# Reading a minibinder's interface on a DUF6471 domain-containing protein

Target, a DUF6471 domain-containing protein from Paraburkholderia (possibly one domain of it): MQAKQIQCISSGWANLVSRAIHLVLARQEVSYAQLANELSRIGITESARSVQGKVQRGTFKFTFFLQAIVAAHWSPLPSNWKAALSLEERSWEYRAAELLMGELALQPWVGWQSLSRRLEEDIGIHLPPDALGVEIEEGRFTAALYFQCATVCHFDGISTFLDTLSIYEVIKACRSAS

Starting binder, a minibinder of 66 residues: MSFRDDDDDDDDDDFMDEMKDLYEALSALFDLLTSSDDGDDDENFPYFEARHERYRELKRRYLARR

Predicted complex (target, then binder):
């Protein structure tokens, strides 16, 4: 895989998930200052400027995406998202892992090797099956990786946050850059 | 000791086979939609959406049985 293609994939998906957060903030009428305040109320200390930079870069962890959803009081949530987020005694990483692994559990024929192959073939990212499994189980994956998995495995409800045509455009554009 | 025959799982196998078949069909349509650069996308989107709705339905039923 060429360096240009890797850059295209990473920046295209960062842009997609950055726009997903902007949609949430716009619909909830939440400014970056208000988001920083609400994050503080759930125990996450970040300045409004730091939050803005993180959202604009789009390289944030899926845990941050979930924190933003909760902090912005986004509704309605699918029942499985509500269930994972209600585990308030657990870390954010645990809740992120439960959400992604819960979706994959509805497709038991998809193992780490199958998922790794789909991510490589359909998205163009190289993540060996054992490294992929560890990253998912530890809840340390990026928001981009969550939505990449959601795309290749056809999870429900991703259109709430990401425009399907925009996903296809990123994938087509990055295949052309190869 | 002889236990009763609990072989009612045939319906579960058919159900999982249909889920897997839809997953594979969606994956093939996704590849087509992301490879095409012409008006075929408009023709294929309804097929993708219909199969995704069926797949969502089967996943809901699977979750309810667990």
């Amino acid at each position: 895989m060429q360096a240009k293609q890797i850059q295209c994939i990473s920046s295209g998906w960062a842009n997609l998930v950055s726009r997903a957060i902007h949609l949430v903030l716009a619909r909830q009428e939440v400014s970056y200052a208000q988001l920083a305040n609400e994050l503080s109320r759930i125990g996450i200390t970040e300045s409004a400027r730091s939050v803005q930079g993180k959202v604009q870069r789009g390289t944030f962890k899926f845990t941050f995406f979930l924190q933003a959803i909760v902090a912005a009081h986004w509704s309605p949530l699918p029942s499985n998202w509500k269930a994972a987020l209600s585990l308030e005694e657990r870390s954010w990483e645990y809740r992120a892992a439960e959400l992604l692994m819960g979706e994959l559990a509805l497709q038991p024929w998809v193992g780490w090797q199958s998922l790794s192959r789909r991510l490589e073939e359909d998205i163009g990212i190289h993540l060996p099956p054992d490294a992929l499994g560890v990253e998912i189980e530890e809840g340390r994956f990026t928001a981009a990786l969550y939505f990449q998995c959601a795309t290749v495995c056809h999870f429900d409800g991703i259109s709430t946050f990401l425009d399907t045509l925009s996903i296809y455009e990123v994938i087509k554009a990055c295949r052309s850059a190869s | 000791m002889s236990f009763r025959d609990d072989d009612d799982d045939d319906d579960d196998d058919d159900f999982m086979d249909e889920m897997k078949d839809l997953y594979e069909a969606l994956s093939a349509l996704f590849d087509l939609l992301t490879s095409s650069d012409d008006g075929d996308d408009d023709e294929n989107f309804p097929y993708f959406e219909a199969r995704h709705e069926r797949y969502r339905e089967l996943k809901r039923r699977y979750l309810a049985r667990r």

## The site

The binder lays two helices on the target. Helix 1 runs past the target's loop of Gln107, Pro108, Trp109 and Val110, then past Arg118, Asp122 and His154, and ends near Tyr168, Ile171, Lys172 and Arg175. Helix 2 covers Leu106, His154 and Asp156, and reaches Tyr168 at its other end.

The surface is mixed. Trp109, Leu106, Tyr168 and Ile171 offer greasy or aromatic faces, Arg118, Lys172 and Arg175 offer positive charge, and Asp122 and Asp156 offer negative charge.

Nothing here was measured in a laboratory: the structures are computed, and each effect is called from how a structure prediction model scores the interface. Each step tests its replacements on the template, the best design so far.

## Step 1: Lys20Trp

Q: Binder Lys20, on helix 1, lies against the target's Trp109. What happens when it becomes a tryptophan, setting one indole beside another?

A: The variant ranks far worse, and the template stays as it was. The model no longer settles on a dependable arrangement of the two proteins, so no new contacts can be read. Perhaps the much bulkier, uncharged ring does not fit where lysine's slim chain did.

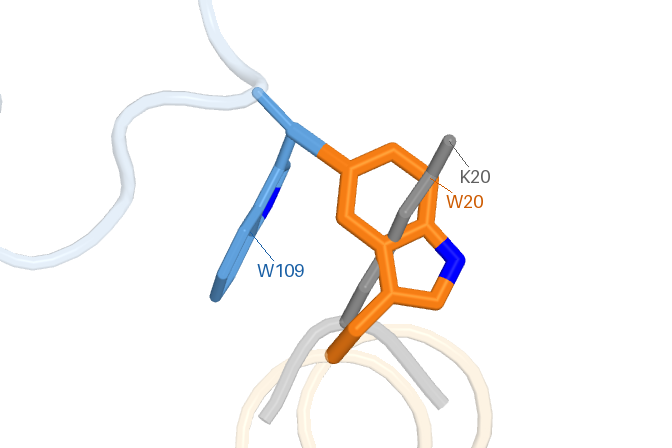
Close-up of Lys20Trp beside the target's Trp109, with the old side chain gray, the new one orange and the target blue. Only one of the repeated predictions is pictured each time, with dashes for its possible hydrogen bonds; a bond that most other predictions lack is treated as absent in the text.

## Step 2: Met19Trp + Tyr55Ala + Tyr62His

Q: In the template, Met19 on helix 1 packs against target Trp109. On helix 2, Tyr55 hydrogen-bonds to target Gln107 and touches Gln107, Trp109 and His154, while Tyr62 covers Leu106. What do these three replacements do together?

A: Predicted affinity falls sharply, and the template is kept. Again the modelled complex has no trustworthy pose to inspect. Alanine is too small to replace tyrosine's contacts, which may contribute, but the three changes cannot be separated.

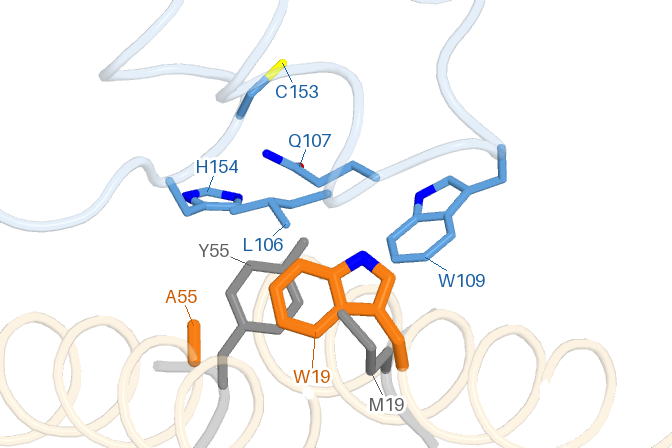
Met19Trp and Tyr55Ala laid onto the earlier design's pose, near target Leu106, Gln107, Trp109, Cys153 and His154.

## Step 3: His52Met

Q: Binder His52, on helix 2, packs against target His154 and its side chain hydrogen-bonds to that residue's backbone. Methionine can pack but cannot make that bond. Is the exchange worthwhile?

A: This variant ranks better and becomes the template, so Met52 is carried forward. Met52 still packs on target His154, without the hydrogen bond. A likely reason is that a flexible, greasy side chain suits this contact better than a polar one.

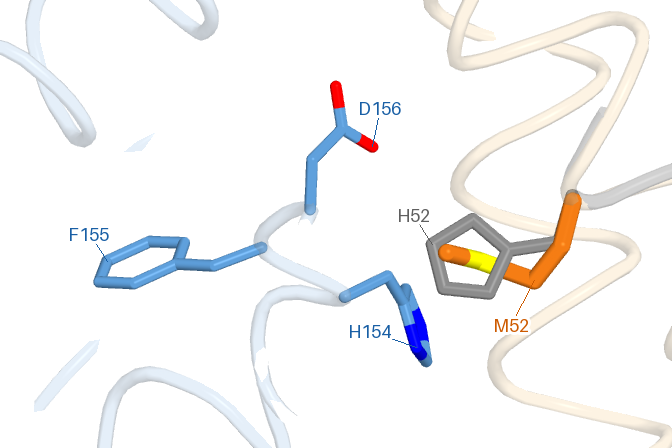
Close-up of His52Met with target His154, Phe155 and Asp156.

## Step 4: Met16Ile + Thr34Glu + Tyr55Thr

Q: Met16, early in helix 1, packs on target Pro108 and Trp109. Thr34, at that helix's far end, touches Tyr168 and Ile171 and hydrogen-bonds to Arg175 through both side chain and backbone. Tyr55 has its bond to Gln107 and its contacts with Gln107, Trp109 and His154. Can isoleucine, glutamate and threonine take over?

A: The trio ranks far worse, so the template does not change. With no reliable pose, the new contacts are unknown. Glutamate's charge could in principle suit Arg175, but any such gain does not rescue the combination, and the contacts cannot say which replacement hurts.

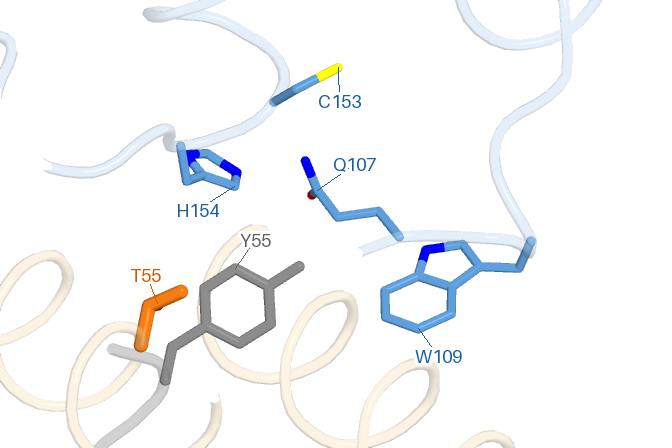
Tyr55Thr laid onto the earlier design's pose, near target Gln107, Trp109, Cys153 and His154.

## Step 5: Met16Leu + Tyr23Trp + Leu26Tyr

Q: Met16 packs on target Pro108 and Trp109. Tyr23, at the center of helix 1, touches Gln107, Trp109, Val110, Cys153 and His154 and hydrogen-bonds to Arg118. Leu26 rests on His154. What follows when the last two both become larger aromatics and Met16 becomes leucine?

A: Predicted affinity drops by a large margin, and the template stands. Trp23 keeps the packing and bonds to Gln107 and the backbone of Cys153, but the bond to Arg118 is gone. Tyr26 still meets His154, while Leu16 only grazes Trp109. Elsewhere Phe30 gains His154, but Ser27's backbone bond to His154 and the packing of Phe45 on Tyr168 and Met52 on His154 disappear. The added bulk may crowd the neighbors; which residue is responsible stays open.

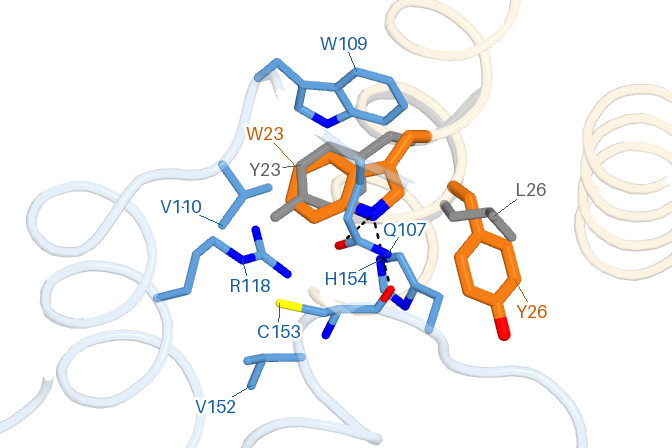
Close-up of Tyr23Trp and Leu26Tyr with target Gln107, Trp109, Val110, Arg118, Val152, Cys153 and His154.

## Step 6: Tyr23Phe

Q: Phenylalanine keeps the ring of Tyr23 and removes only its hydroxyl, and with it the hydrogen bond to target Arg118. The tyrosine's packing on Gln107, Trp109, Val110, Cys153 and His154 could in principle survive. Does it matter?

A: Alone on this template, the replacement ranks far worse and is not kept. The model gives no pose firm enough to show what Phe23 touches. The lost bond to Arg118 may play a part, but the contacts cannot confirm it.

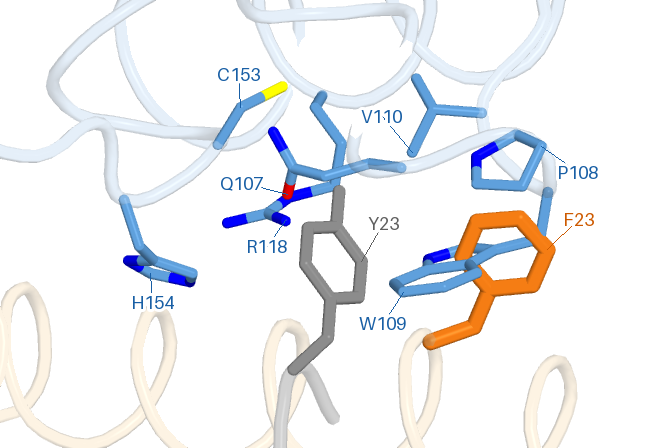
Tyr23Phe laid onto the earlier design's pose, near target Gln107, Pro108, Trp109, Val110, Arg118, Cys153 and His154.

## Step 7: Tyr23Phe + Asp37Trp + Tyr55Met

Q: Here Tyr23Phe returns with two partners. Asp37 sits in the loop between the helices and has no steady contact with the target. Tyr55 bonds to Gln107 and packs on Gln107, Trp109 and His154. Do the partners help?

A: They do not: the variant ranks far worse than the template, which is retained. The pose is again too uncertain for contacts to be read. Two tyrosine hydroxyls are lost at once, which may weaken the polar side of the interface, though Trp37 could also be at fault.

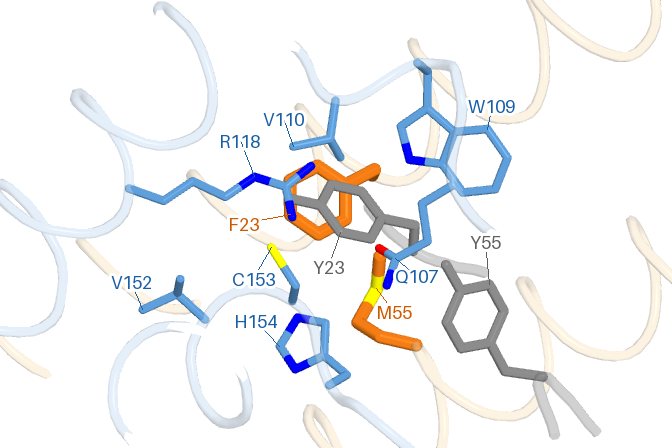
Close-up of Tyr23Phe and Tyr55Met with target Gln107, Trp109, Val110, Arg118, Val152, Cys153 and His154.

## Step 8: Leu26Asn

Q: Leu26, on helix 1, packs on target His154. Asparagine is similar in size but polar. Does His154 accept it?

A: Predicted affinity falls a long way, and Leu26 stays in the template. Asn26 makes only slight contact with His154. Binder Arg60 gains a salt bridge with Asp156, but Tyr23 loses Gln107, Leu33 loses Tyr168 and Lys59 loses Leu106. The probable reason is the loss of a greasy side chain where packing is needed.

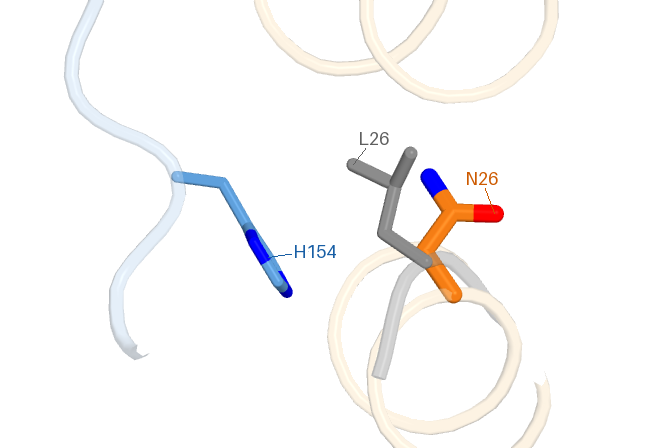
Close-up of Leu26Asn with target His154.

## Step 9: Asp31Glu + Leu33Ile + Thr34Asp

Q: Asp31 sits near target Asp122, a like charge. Leu33 packs on Tyr168, and its backbone bonds to Lys172. Thr34 touches Tyr168 and Ile171 and bonds to Arg175 through side chain and backbone. What do these replacements at the end of helix 1 achieve?

A: The set ranks far worse, leaving the template unchanged. Glu31 now lies near two target acids, Glu121 and Asp122. Ile33 keeps its predecessor's contacts. Asp34 forms a salt bridge with Arg175 but leaves Tyr168 and Ile171, and Lys59 loses its salt bridge with Asp156. Extra acid repulsion at position 31 may be one cost among several.

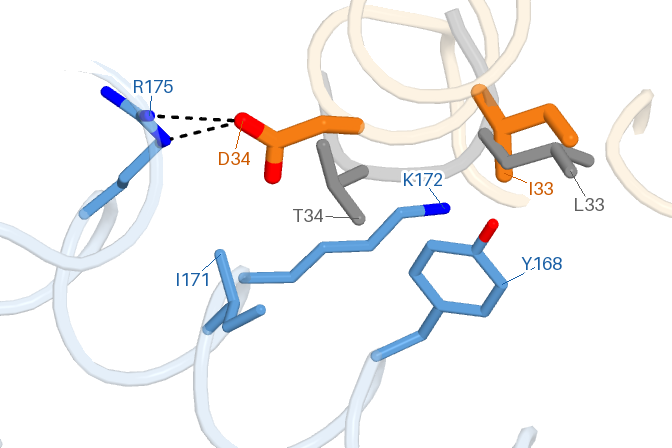
Close-up of Leu33Ile and Thr34Asp with target Tyr168, Ile171, Lys172 and Arg175.

## Step 10: Phe30Lys

Q: Phe30 of helix 1 packs on target Asp122, Thr151, Tyr168 and Ile171. Could a lysine, with Asp122 nearby, do as well?

A: It ranks worse, and Phe30 remains. Lys30 bonds to the backbone of Thr151 and to His154 and packs on His154 and Tyr168, but makes no salt bridge with Asp122 and no longer touches Ile171. Tyr23 and Tyr55 both lose Gln107, and the backbone bond to His154 passes from Ser27 to Tyr23. New polar contacts probably do not repay the loss of a greasy aromatic ring.

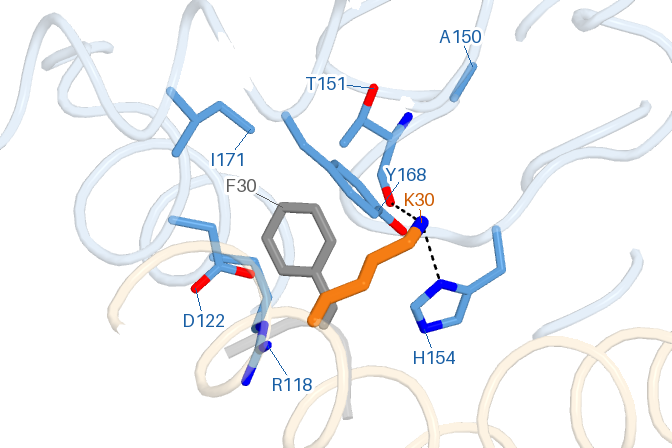
Close-up of Phe30Lys with target Arg118, Asp122, Ala150, Thr151, His154, Tyr168 and Ile171.

## Step 11: Ser35Asn + Asp41Glu + Lys59Met

Q: Ser35 makes slight contact with target Arg175. Asp41 forms a salt bridge with Lys172. Lys59, on helix 2, packs on Leu106, bonds to the backbone of His154 and pairs with Asp156. Which of these roles survive the replacements?

A: The combination ranks far worse, and the template holds. Asn35 gains a hydrogen bond to Arg175 and Glu41 keeps the salt bridge, but Met59 retains only the packing on Leu106. Leu33 also loses Tyr168, and Tyr55 loses Gln107 packing. The vanished charge pair with Asp156 is a plausible cause, though not an isolated one.

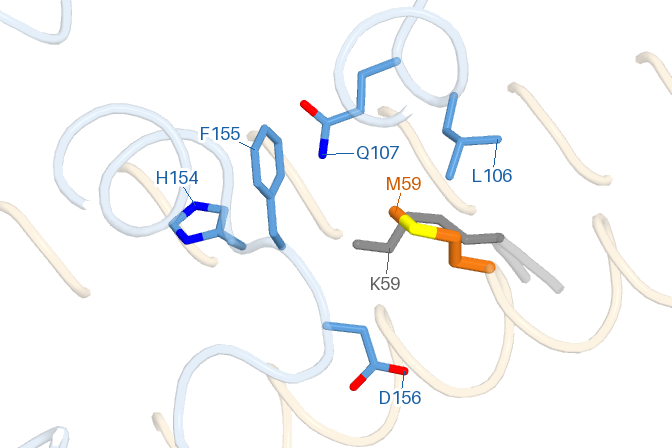
Close-up of Lys59Met with target Leu106, Gln107, His154, Phe155 and Asp156.

## Step 12: Phe15Ile + Tyr23Phe + Leu26Met

Q: Phe15, at the start of helix 1, has no steady target contact. Tyr23 has its broad packing and its bond to Arg118, and Leu26 packs on His154. Tyr23Phe has already been tried alone. What happens in this company?

A: The variant ranks better, and all three replacements join Met52 in the template. Phe23 packs on Gln107, Trp109, Val110, Arg118, Cys153 and His154, and Met26 stays on His154. Glu24 gains a salt bridge with Arg118, while Phe30 and Phe48 reach His154. Met16 loses Trp109, and Tyr55 loses Gln107 packing and His154. The new charge pair may make up for the missing hydroxyl, but the credit belongs to the trio.

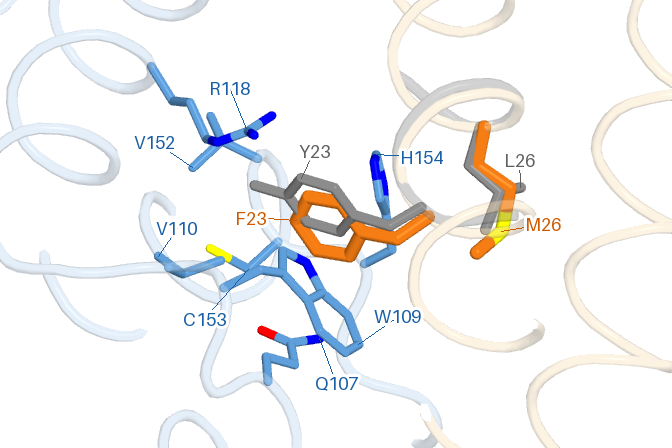
Close-up of Tyr23Phe and Leu26Met with target Gln107, Trp109, Val110, Arg118, Val152, Cys153 and His154.

## Step 13: Ser27Asp + Phe45Met + Tyr55Phe

Q: Ser27 hydrogen-bonds to target Arg118 and His154, and its backbone also bonds to His154. Phe45 packs on Thr164 and Tyr168. Tyr55 now bonds to Gln107 and packs on Trp109. Does this template tolerate changes at all three?

A: Predicted affinity stays about level, so the template is not replaced. Asp27 makes a salt bridge with Arg118 and a bond to His154; Met45 and Phe55 keep the packing but Phe55 has no bond to Gln107. Met16 gains Trp109 as Met19 loses it, and Glu24 gives up Arg118. One acid apparently stands in for another beside the arginine.

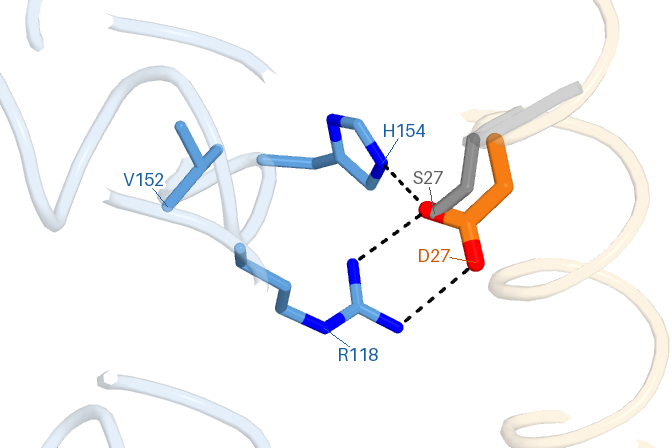
Close-up of Ser27Asp with target Arg118, Val152 and His154.

## Step 14: Ser35Asn + Asp38Gln + Tyr55Met

Q: Ser35 barely reaches target Arg175, Asp38 at the start of helix 2 has no steady contact, and Tyr55 bonds to Gln107 and packs on Trp109. Is anything essential being given up?

A: Seemingly not, as the variant ranks about the same; the template is kept. Asn35 bonds to Arg175, Gln38 touches nothing steadily, and Met55 loses its target contacts. Met16 gains Trp109, while Lys59 loses its salt bridge with Asp156. The gains may offset the losses, but the contacts do not settle it.

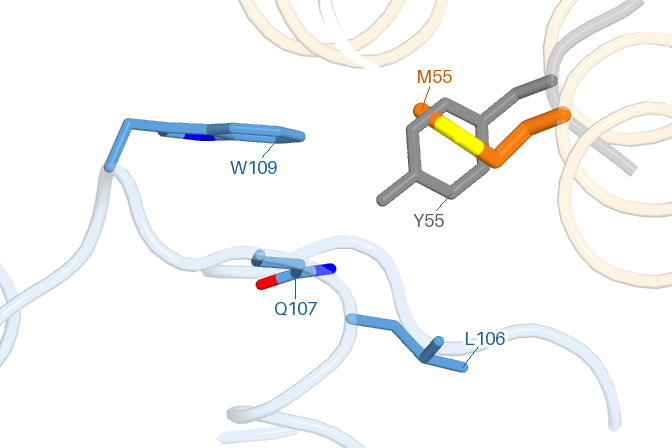
Close-up of Tyr55Met with target Leu106, Gln107 and Trp109.

## Step 15: Lys20Ile

Q: Lys20 still packs on target Trp109. Would isoleucine, greasy but much smaller than tryptophan, serve better there?

A: It ranks worse, and Lys20 stays. Ile20 does pack on Trp109, and Met16 joins it. Yet Phe30 loses His154, Lys59 loses its salt bridge with Asp156, and Tyr62 loses Leu106. The direct contact is preserved, so it does not explain the decline; the losses farther away may.

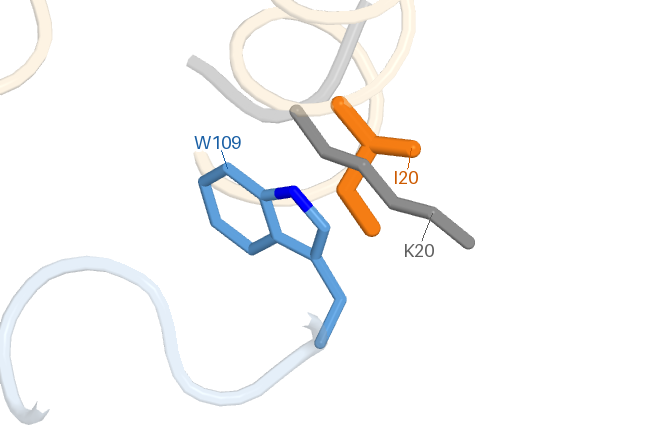
Close-up of Lys20Ile with target Trp109.

## Step 16: Met26Thr

Q: Met26 packs on target His154. Threonine is shorter and more polar. Is touching His154 enough?

A: Evidently not: the variant ranks far worse, and Met26 is retained. Thr26 still touches His154, and Met16 gains Trp109, Phe45 gains Leu165 and Phe48 gains Tyr168. But Ser27 loses its bond to Arg118 and its backbone bond to His154, and Leu33 loses Tyr168. A small, partly polar side chain probably fills this spot poorly.

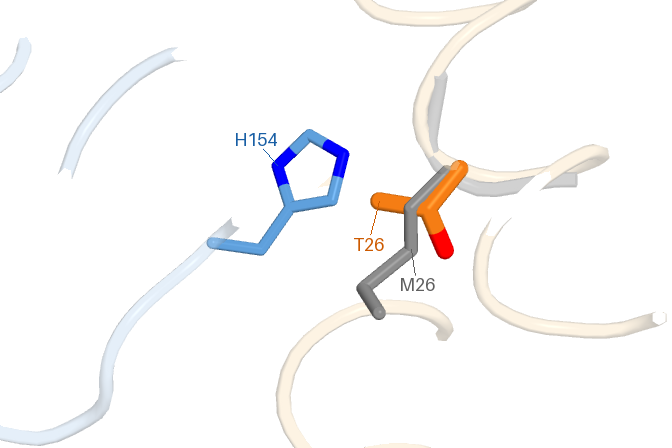
Close-up of Met26Thr with target His154.

## Step 17: Glu24Leu + Arg56Lys + Leu63Asp

Q: Glu24 pairs with target Arg118, Arg56 packs on Asp156, and Leu63 packs on Leu106. What does the template lose when all three change?

A: The variant ranks worse and is set aside. Leu24 has no steady target contact, while Lys56 and Asp63 keep their predecessors' packing. Losing the charge pair with Arg118 is a reasonable suspect, as is an acid placed against greasy Leu106, but the step cannot divide the blame.

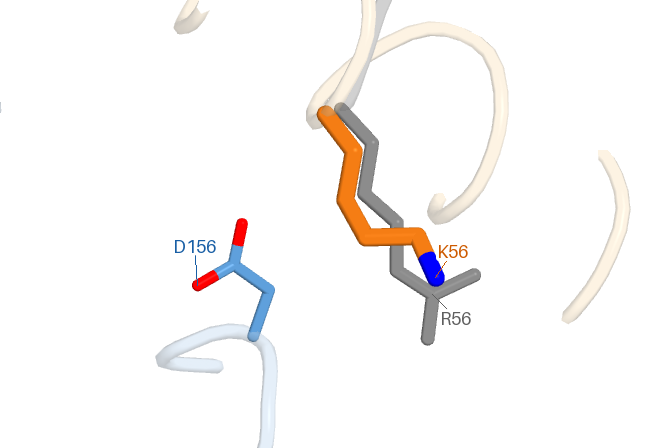
Close-up of Arg56Lys with target Asp156.

## Step 18: Asp41Lys

Q: Asp41, on helix 2, forms a salt bridge with target Lys172. Lysine reverses the charge. How much does that pair matter?

A: Very little, by this prediction: the variant ranks about the same, and the template keeps Asp41. Lys41 packs on Lys172 despite the like charge. Phe30 loses His154, and Leu33 loses its backbone bond to Lys172. The contacts alone would suggest a cost, so they do not explain the level result.

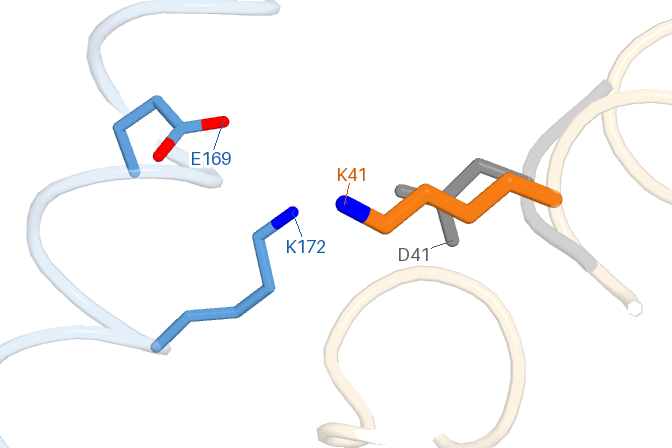
Close-up of Asp41Lys with target Glu169 and Lys172.

## The best design

The best design is the template set at Phe15Ile + Tyr23Phe + Leu26Met, which also carries His52Met. It ranks far better than the starting binder.

Final binder: MSFRDDDDDDDDDDIMDEMKDLFEAMSALFDLLTSSDDGDDDENFPYFEARMERYRELKRRYLARR

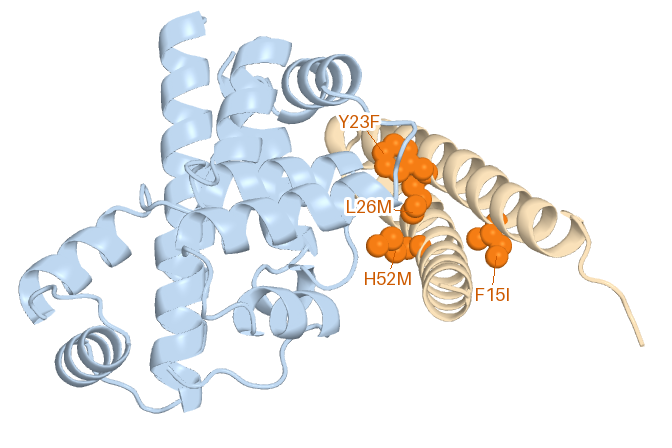
The whole final complex, target pale blue and binder pale orange, with the side chains that differ from the start as orange spheres.

## What this target wants from a binder

Around target His154, the predictions favor greasy, flexible side chains. Methionine does well at position 52, and leucine or methionine serves at 26, where asparagine and threonine alone each cost a great deal. Phe30 should stay a large greasy ring across Tyr168 and Ile171, since lysine ranks worse.

Position 23 wants an aromatic, but its setting matters: phenylalanine fails alone and succeeds beside Ile15 and Met26. Near Arg118, an acid at 24 or 27 looks useful, though no step isolates it. Against Trp109, Lys20 is preferred to both tryptophan and isoleucine.

Other positions carry more doubt. Tyr55 sits in several failed combinations, yet phenylalanine and methionine are tolerated there, with other changes, in the later template. Lys59 suits Asp156 by charge, but its loss was tested only in company. Acids at 34 appear only in poor combinations, even with Arg175 close by. Asp41 can even become lysine without a predicted penalty.

The predictions advise against polar or undersized side chains facing His154, and against judging a replacement by its own contact alone.